# Reading the interface between an antibody Fv and TusA

Our target was the bacterial sulfurtransferase TusA: MADQTLDTKGMNCPLPILKAKKALRSVPTGGTLEVLATDPGAVKDFAAFCRQTGNELLESNEHGGVYSFLIKHTA

We started from this Fv, numbered sequentially along each chain: VH: QVQLVQSGAEVKKPGSSVKVSCKASGGSSIYDVISWVRQAPGQGLEYLGWISHFSGYAKYNEKFKGRVTITADKSTSTAYMELSSLRSEDTAVYYCARSIATEDSDDLYGFYWGQGTMVTVSS VL: DVVMTQSPLSLPVTLGQPASISCRSSQSLVDKDGDSLLYWFQQRPGQSPRRLIYKASNRSSGVPDRFSGSGSGTDFTLKISRVEAEDVGVYYCMQALKFPFTFGQGTKLEIK

Backbone model:
């Protein structure tokens, strides 16, 4: 269970990663953020976001047109 | 200051291709989106597509499916729009537009615009 | 695609008088956060477009306060409280809720 869930379904890229970056400020170091999105571009965006910021992408799944990302906030 | 400088005007024959460049300078956001919009002479604005300069993900207006390719080169901070199988109705000014967004400002597209590139398609 | 309809298409205005431009969308532009994803652009003669208003009512940086946007959902208005000579140009609304993003036809503002 993630410490926070951020729902960005229906939003166009790059809004999901911008909102996720903001939401991570409320997630303690070592904590997790779940993000939901429907824009297929979110898959590439969150992979690049986690790689470039040093946060860990624990899960990246798709079910029924909804993409879910589990991100660990690292310091 | 943020500036977008586009490549120069082009005169092309029907059936050929054109590739317009858009070099970004200034600004510090890594979450850039570059949009491409065109304006036929005396007409309004028409959206072609966009690219996440950050991730390389591009999205295209279905009207141009198969003819438009949008790419980016992070090393030169330059985006490209290539339009193939040119027709006379593709004569237009082609603009790039940039959004510089942060987690504290979720402004949407079209914040800064390039100077435009006139593409003329004639026999 | 979402259809954006502007009125009027031609707007002659006396210097110093107010101007008002209407924009309607074929569907609601409200996102799940309650924001209306409607944008206004100004294109002066011979220039690139410039963003005036984002999310229906927020003025972009450097835009004079005589410009204001209002509306929600499907009906939106751009107002200029006192038209100045530099305001001559074409004004476009744009929706950014559904891709492809789409523009209104434009409203040509002229000094009469």

All the structures and binding effects here were predicted by computer, and none was measured.

## CDR-H2 and the helix around TusA Asp45

The first design put methionine in place of VH Phe54, and it scored about level with the start. Methionine kept the ring's contacts with TusA Ile17 and Ala48, reached Phe49 and hydrogen-bonded through its backbone to Gln52. The extra contacts brought no clear advantage, so the start remained our working design.

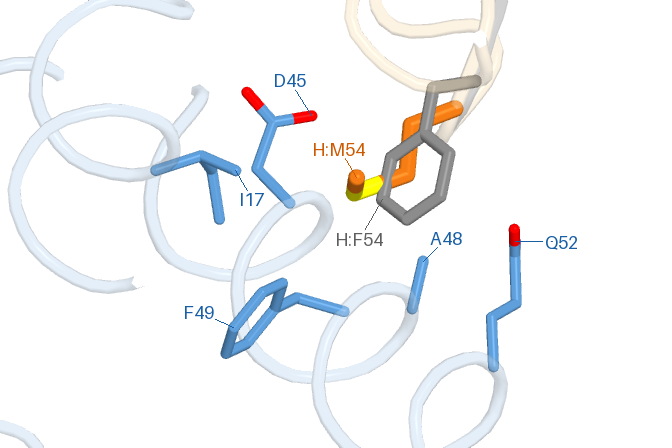
Methionine in place of VH Phe54 near TusA Ile17 and Phe49, with the old side chain gray, the new orange and target residues blue. Each close-up shows one of several predicted models, with close polar atoms joined by dashes; the text goes by what most predictions agree on, which may be fewer bonds.

Next came aspartate in place of Ser55, glutamate in place of Asp104 and alanine in place of Tyr109, all in VH. This design scored far below the start. It could not be placed reliably, so we had only the old contacts to reason from. Ser55 had hydrogen-bonded to TusA Asp45, which aspartate would probably repel. Tyr109 had bonded to the target's Cys13 backbone, and Asp104 had paired with its Arg25.

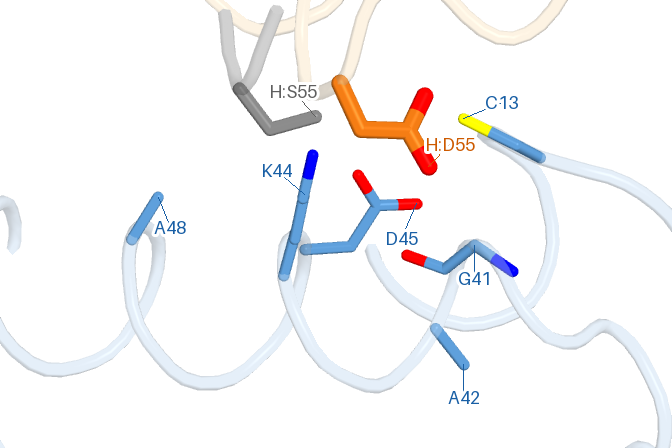
Aspartate in place of VH Ser55 near TusA Lys44 and Asp45.

With leucine in place of Phe54, arginine in place of Ser55 and phenylalanine in place of Tyr57, again in VH, the design came out far behind in the prediction. Its docking was uncertain. The original residues had covered TusA Ile17, Pro40, Gly41, Lys44, Asp45 and Ala48, and arginine may have been too bulky there or repelled by Lys44.

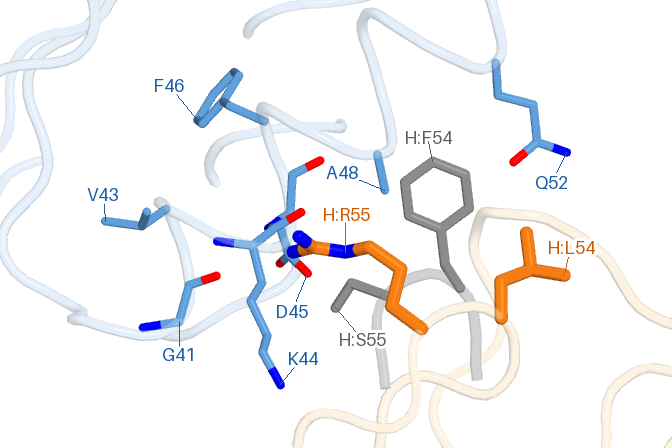
Arginine in place of VH Ser55 and leucine in place of VH Phe54, overlaid on the earlier pose near TusA Lys44 and Asp45.

We then had leucine in place of VH Phe54, aspartate in place of VH Ser105 and lysine in place of VL Leu97. Together they were predicted to boost binding, and this became the working design. Leucine kept TusA Ile17 and Ala48 and added Asp45 and Phe49, perhaps fitting the helix more closely. Aspartate grazed the target's Lys22, and lysine preserved a backbone hydrogen bond to its Asn12. Some contacts disappeared, including the salt bridge from VH Asp104 to TusA Arg25, and no single edit could claim the gain.

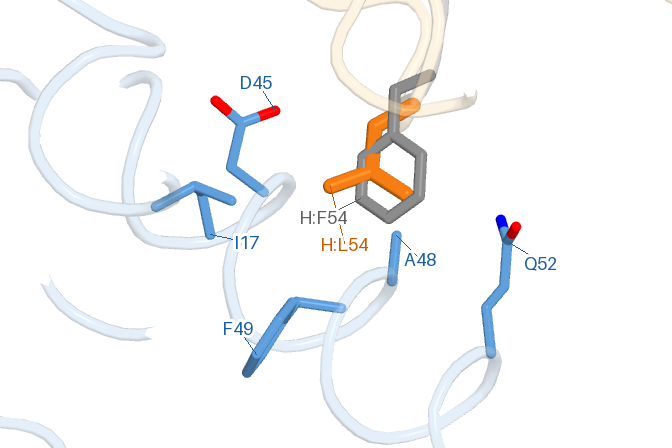
Leucine in place of VH Phe54 near TusA Ile17, Ala48 and Phe49.

## The charged edges at CDR-H3 and CDR-L1

Serine in place of VH Asp107 scored above the working design and was carried forward. Neither residue held a steady contact with TusA, so the effect was presumably indirect, perhaps through less repulsion within a very acidic loop. Elsewhere, VH Val33, Tyr57 and Glu103 gained contacts with TusA Cys13, Pro40 and Lys21 respectively, while VH Tyr31 lost the target's Leu18.

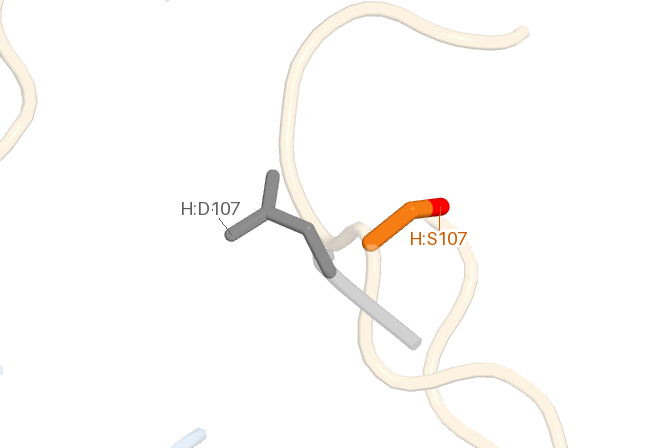
Serine in place of VH Asp107, with no target residue close enough to draw.

Glutamine in place of VH Glu103, threonine in place of VL Lys97 and methionine in place of VL Phe99 were predicted to diminish binding sharply. Glutamate had lain against TusA Lys21 and formed a salt bridge with Arg25, whereas neutral glutamine only brushed Arg25. Threonine kept the backbone bond to TusA Asn12, and position 99 made no steady contact either way, leaving the lost charge as a plausible cause.

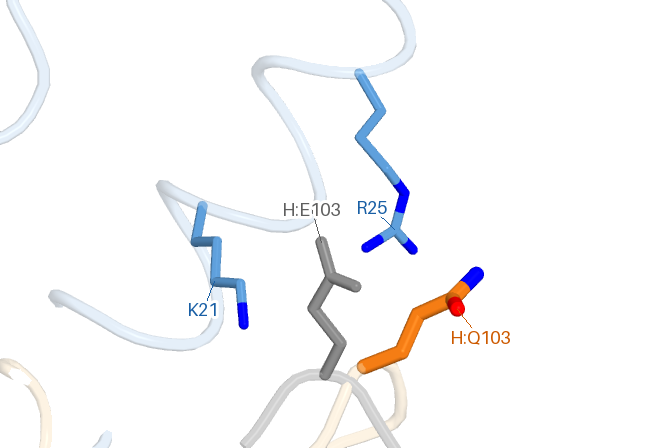
Glutamine in place of VH Glu103 near TusA Lys21 and Arg25.

A single edit, isoleucine in place of VL Lys32, came out behind in the prediction. Isoleucine still touched TusA Asp7 and Met11, but the salt bridge to Asp7 was gone, and VH Glu103 also lost packing. Those losses apparently outweighed any relief from removing a positive charge near TusA Lys9.

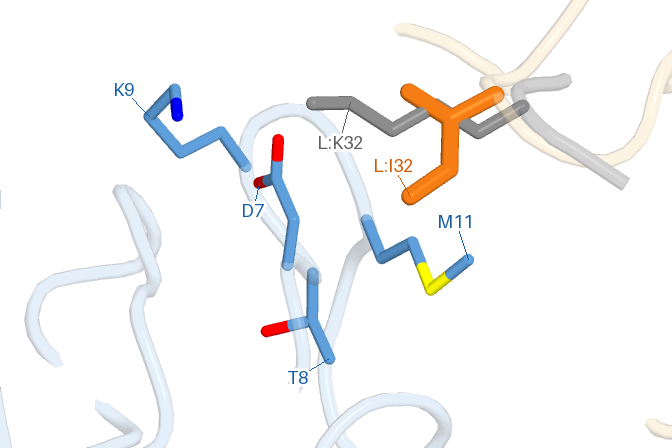
Isoleucine in place of VL Lys32 near TusA Asp7, Lys9 and Met11.

## Around TusA Cys13 and Pro14

The next design carried leucine in place of Val33, valine in place of Leu54 and leucine in place of Asp106, all in VH. It scored far below the working design. Leu33 still met TusA Cys13 and Pro14, Val54 traded the target's Phe49 and Gln52 for Ile17, and Leu106 settled against its Leu18. Shorter reach at 54 or lost charge at 106 may have mattered, but the contacts offered no clear explanation.

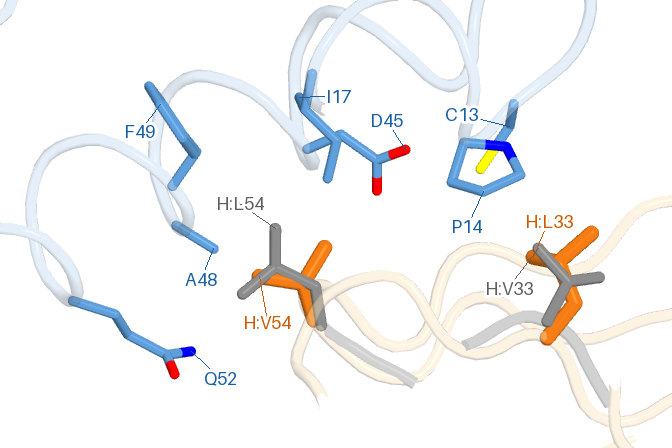
Valine in place of VH Leu54 and leucine in place of VH Val33 near TusA Cys13, Pro14 and Ala48.

Alanine in place of VH Tyr31, threonine in place of VH Ser52 and aspartate in place of VH Ser55 came out far behind in the prediction. No trustworthy pose emerged. Tyrosine had spanned TusA Ile17, Lys21 and Phe49, a surface alanine could hardly cover. Both serines had hydrogen-bonded to TusA Asp45, so added bulk and negative charge probably disturbed that arrangement.

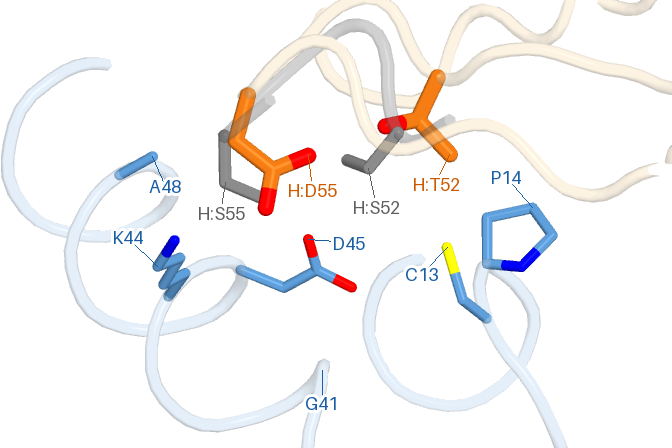
Aspartate in place of VH Ser55 and threonine in place of VH Ser52 near TusA Asp45.

Another design combined leucine in place of VH Val33, alanine in place of VH Tyr57 and lysine in place of VH Leu108. These edits were predicted to diminish binding greatly, and the complex could not be modelled with confidence. Alanine removed a ring that had rested on TusA Pro40, Gly41 and Lys44, while lysine's charge probably suited the target's nonpolar Pro14 and Leu15 poorly.

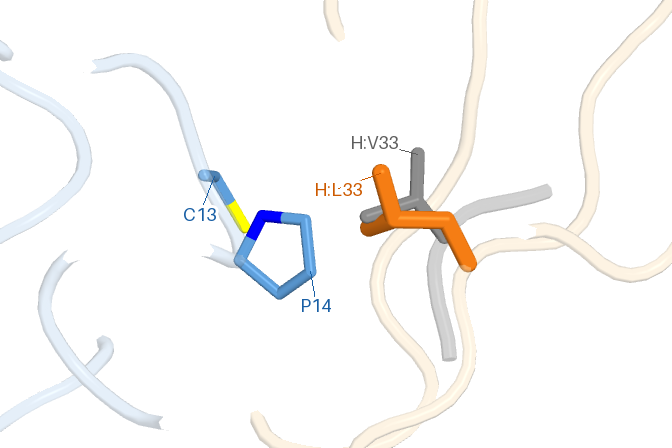
Leucine in place of VH Val33 near TusA Cys13 and Pro14.

## The TusA Asn12 loop and neighboring helices

Serine in place of VL Ala96 scored below the working design. Alanine had only skimmed TusA Asn12, whereas serine formed a backbone hydrogen bond to it. The contacts did not explain the decline.

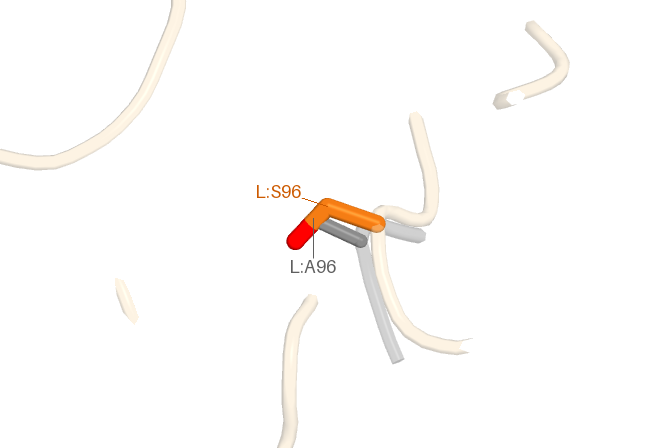
Serine in place of VL Ala96, with no target residue close enough to draw.

With tyrosine in place of VH Leu54, proline in place of VL Asp31 and glutamate in place of VL Lys32, the design fell far behind in the prediction. Tyrosine hydrogen-bonded to TusA Gln52 but gave up Asp45 and Phe49, and proline lost a faint contact with the target's Leu15. Glutamate turned the salt bridge with TusA Asp7 into a meeting of like charges, a likely penalty.

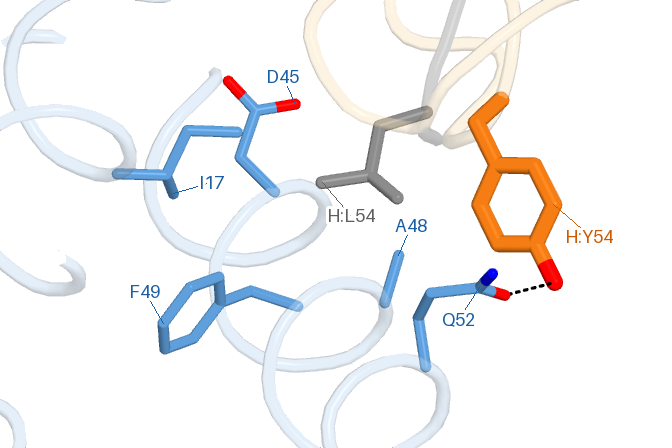
Tyrosine in place of VH Leu54 near TusA Ala48 and Gln52.

Then came tyrosine in place of both VH Val33 and VH Leu108, with glutamine in place of VL Phe101. This design scored far below the working design. The tyrosines made new hydrogen bonds to TusA Asp45 and Lys19 respectively. However, glutamine lost the packing on TusA Asn12, and VH Tyr109 lost its bond to the target's Cys13 backbone. The new bonds apparently could not make up for a looser fit around that loop.

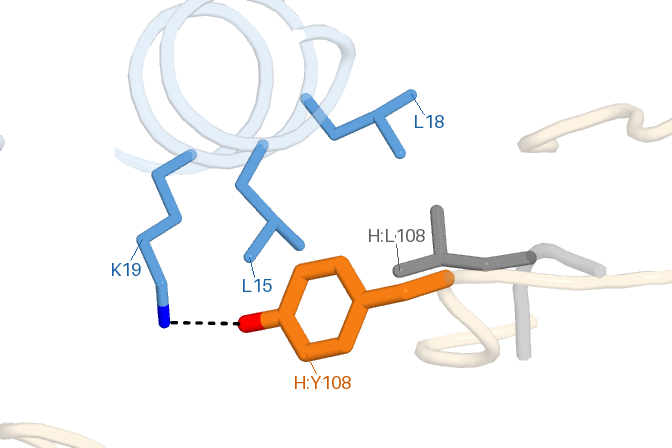
Tyrosine in place of VH Leu108 near TusA Leu15, Leu18 and Lys19, with the old binder overlaid on the new pose.

Lysine in place of VH Ser55, glutamate in place of VH Asp106 and tyrosine in place of VL Lys97 were predicted to diminish binding severely. There was no dependable pose to inspect. Ser55 had fitted against TusA Lys44 and Asp45, and designs with either charge there had fared badly. That suggested a need for something small and neutral, although this position was never edited alone.

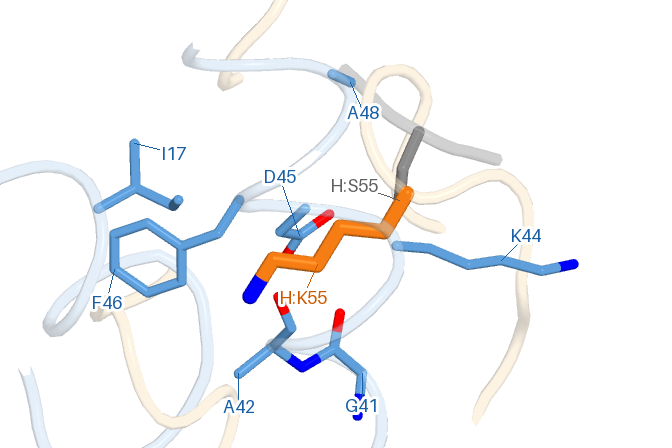
Lysine in place of VH Ser55, overlaid on the earlier pose near TusA Lys44 and Asp45.

Threonine in place of both VH Ala101 and VH Leu108, with serine in place of VL Ala96, came out behind in the prediction. Thr101 lost TusA Pro14, and Thr108 kept Pro14 but lost Leu15, although VH Asp106 regained a salt bridge to TusA Lys19. Thinner hydrophobic cover may have hurt, but the serine, again bonded to TusA Asn12, had already been unfavorable alone.

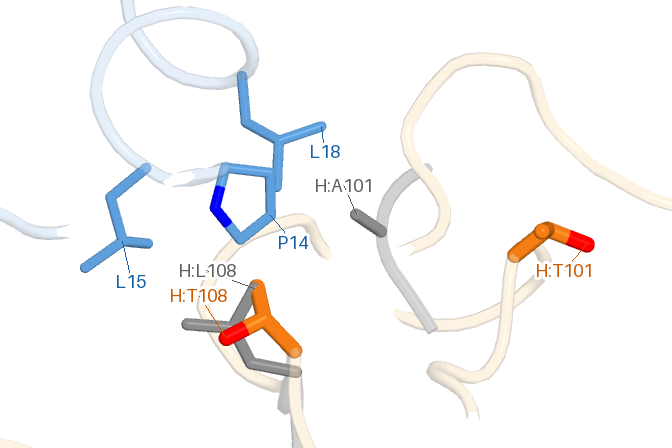
Threonine in place of VH Leu108 and VH Ala101 near TusA Pro14, Leu15 and Leu18.

Proline in place of VL Phe101 scored far below the working design. The contact with TusA Asn12 vanished, and VH Val33 and Tyr109 both let go of the target's Cys13. This echoed the design with glutamine here, suggesting that the ring also supported the neighboring VH contacts.

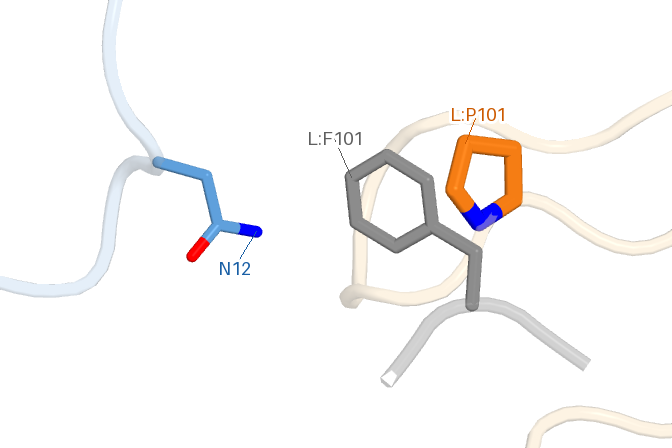
Proline in place of VL Phe101 near TusA Asn12.

Threonine in place of VH Ile30, isoleucine in place of VL Lys32 and glutamine in place of VL Leu37 were predicted to boost binding, and all were kept. Threonine grazed TusA Gln52 as its predecessor had, while Ile32 touched the target's Asp7 without a salt bridge. Gln37 brushed TusA Leu15, and VH Tyr31, Glu103 and Asp106 gained packing on TusA Leu18, Lys22 and Leu15 respectively. Since Ile32 alone had been unfavorable, the gain presumably came from its companions or the combination.

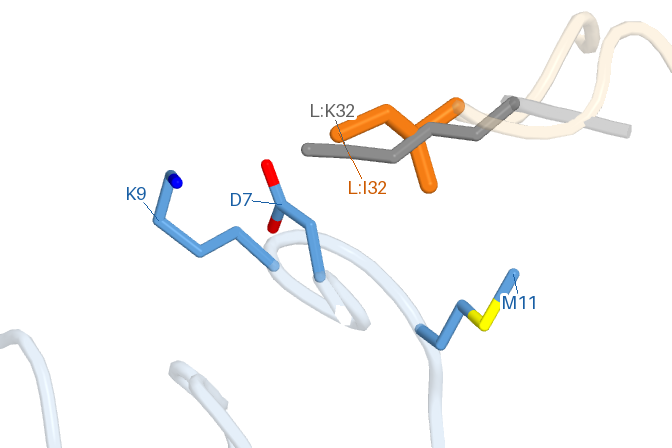
Isoleucine in place of VL Lys32 beside TusA Asp7, Lys9 and Met11.

## The whole interface

That design was the best overall, scoring far above the start with a confidently predicted interface. It carried VH Thr30, Leu54, Asp105 and Ser107, together with VL Ile32, Gln37 and Lys97.

Its sequence was: VH: QVQLVQSGAEVKKPGSSVKVSCKASGGSSTYDVISWVRQAPGQGLEYLGWISHLSGYAKYNEKFKGRVTITADKSTSTAYMELSSLRSEDTAVYYCARSIATEDDDSLYGFYWGQGTMVTVSS VL: DVVMTQSPLSLPVTLGQPASISCRSSQSLVDIDGDSQLYWFQQRPGQSPRRLIYKASNRSSGVPDRFSGSGSGTDFTLKISRVEAEDVGVYYCMQAKKFPFTFGQGTKLEIK

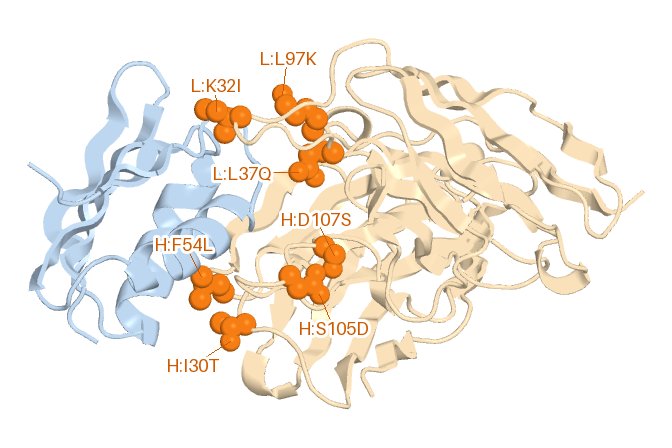
The final complex, with TusA pale blue, the binder pale orange and side chains that differ from the start as orange spheres.

So what did TusA want from a binder? At the center, the predictions favored aromatic and nonpolar cover: VL Phe101 on the target's Asn12, VH Val33 on its Cys13, VH Leu108 on its Pro14 and Leu15, and VH Tyr31 and Leu54 on its Ile17 and Phe49, with VH Tyr109 bonding to the Cys13 backbone. Of these, only Phe101 was shown to matter by a single edit.

They also favored small hydroxyl side chains at VH 52 and 55, facing TusA Asp45. Around the edge, they favored complementary charge, notably VH Glu103 against TusA Lys21 and Arg25, while serine was preferred to aspartate at VH 107, away from the target.

The things to avoid, judging mostly from combined edits, were charge at VH 55, extra bulk at VH 33, an acid facing TusA Asp7 and removal of the central aromatic rings. Extra hydrogen bonds alone did not reliably boost predicted binding, and the favored designs all preserved the fit around TusA Asn12, Cys13 and Asp45.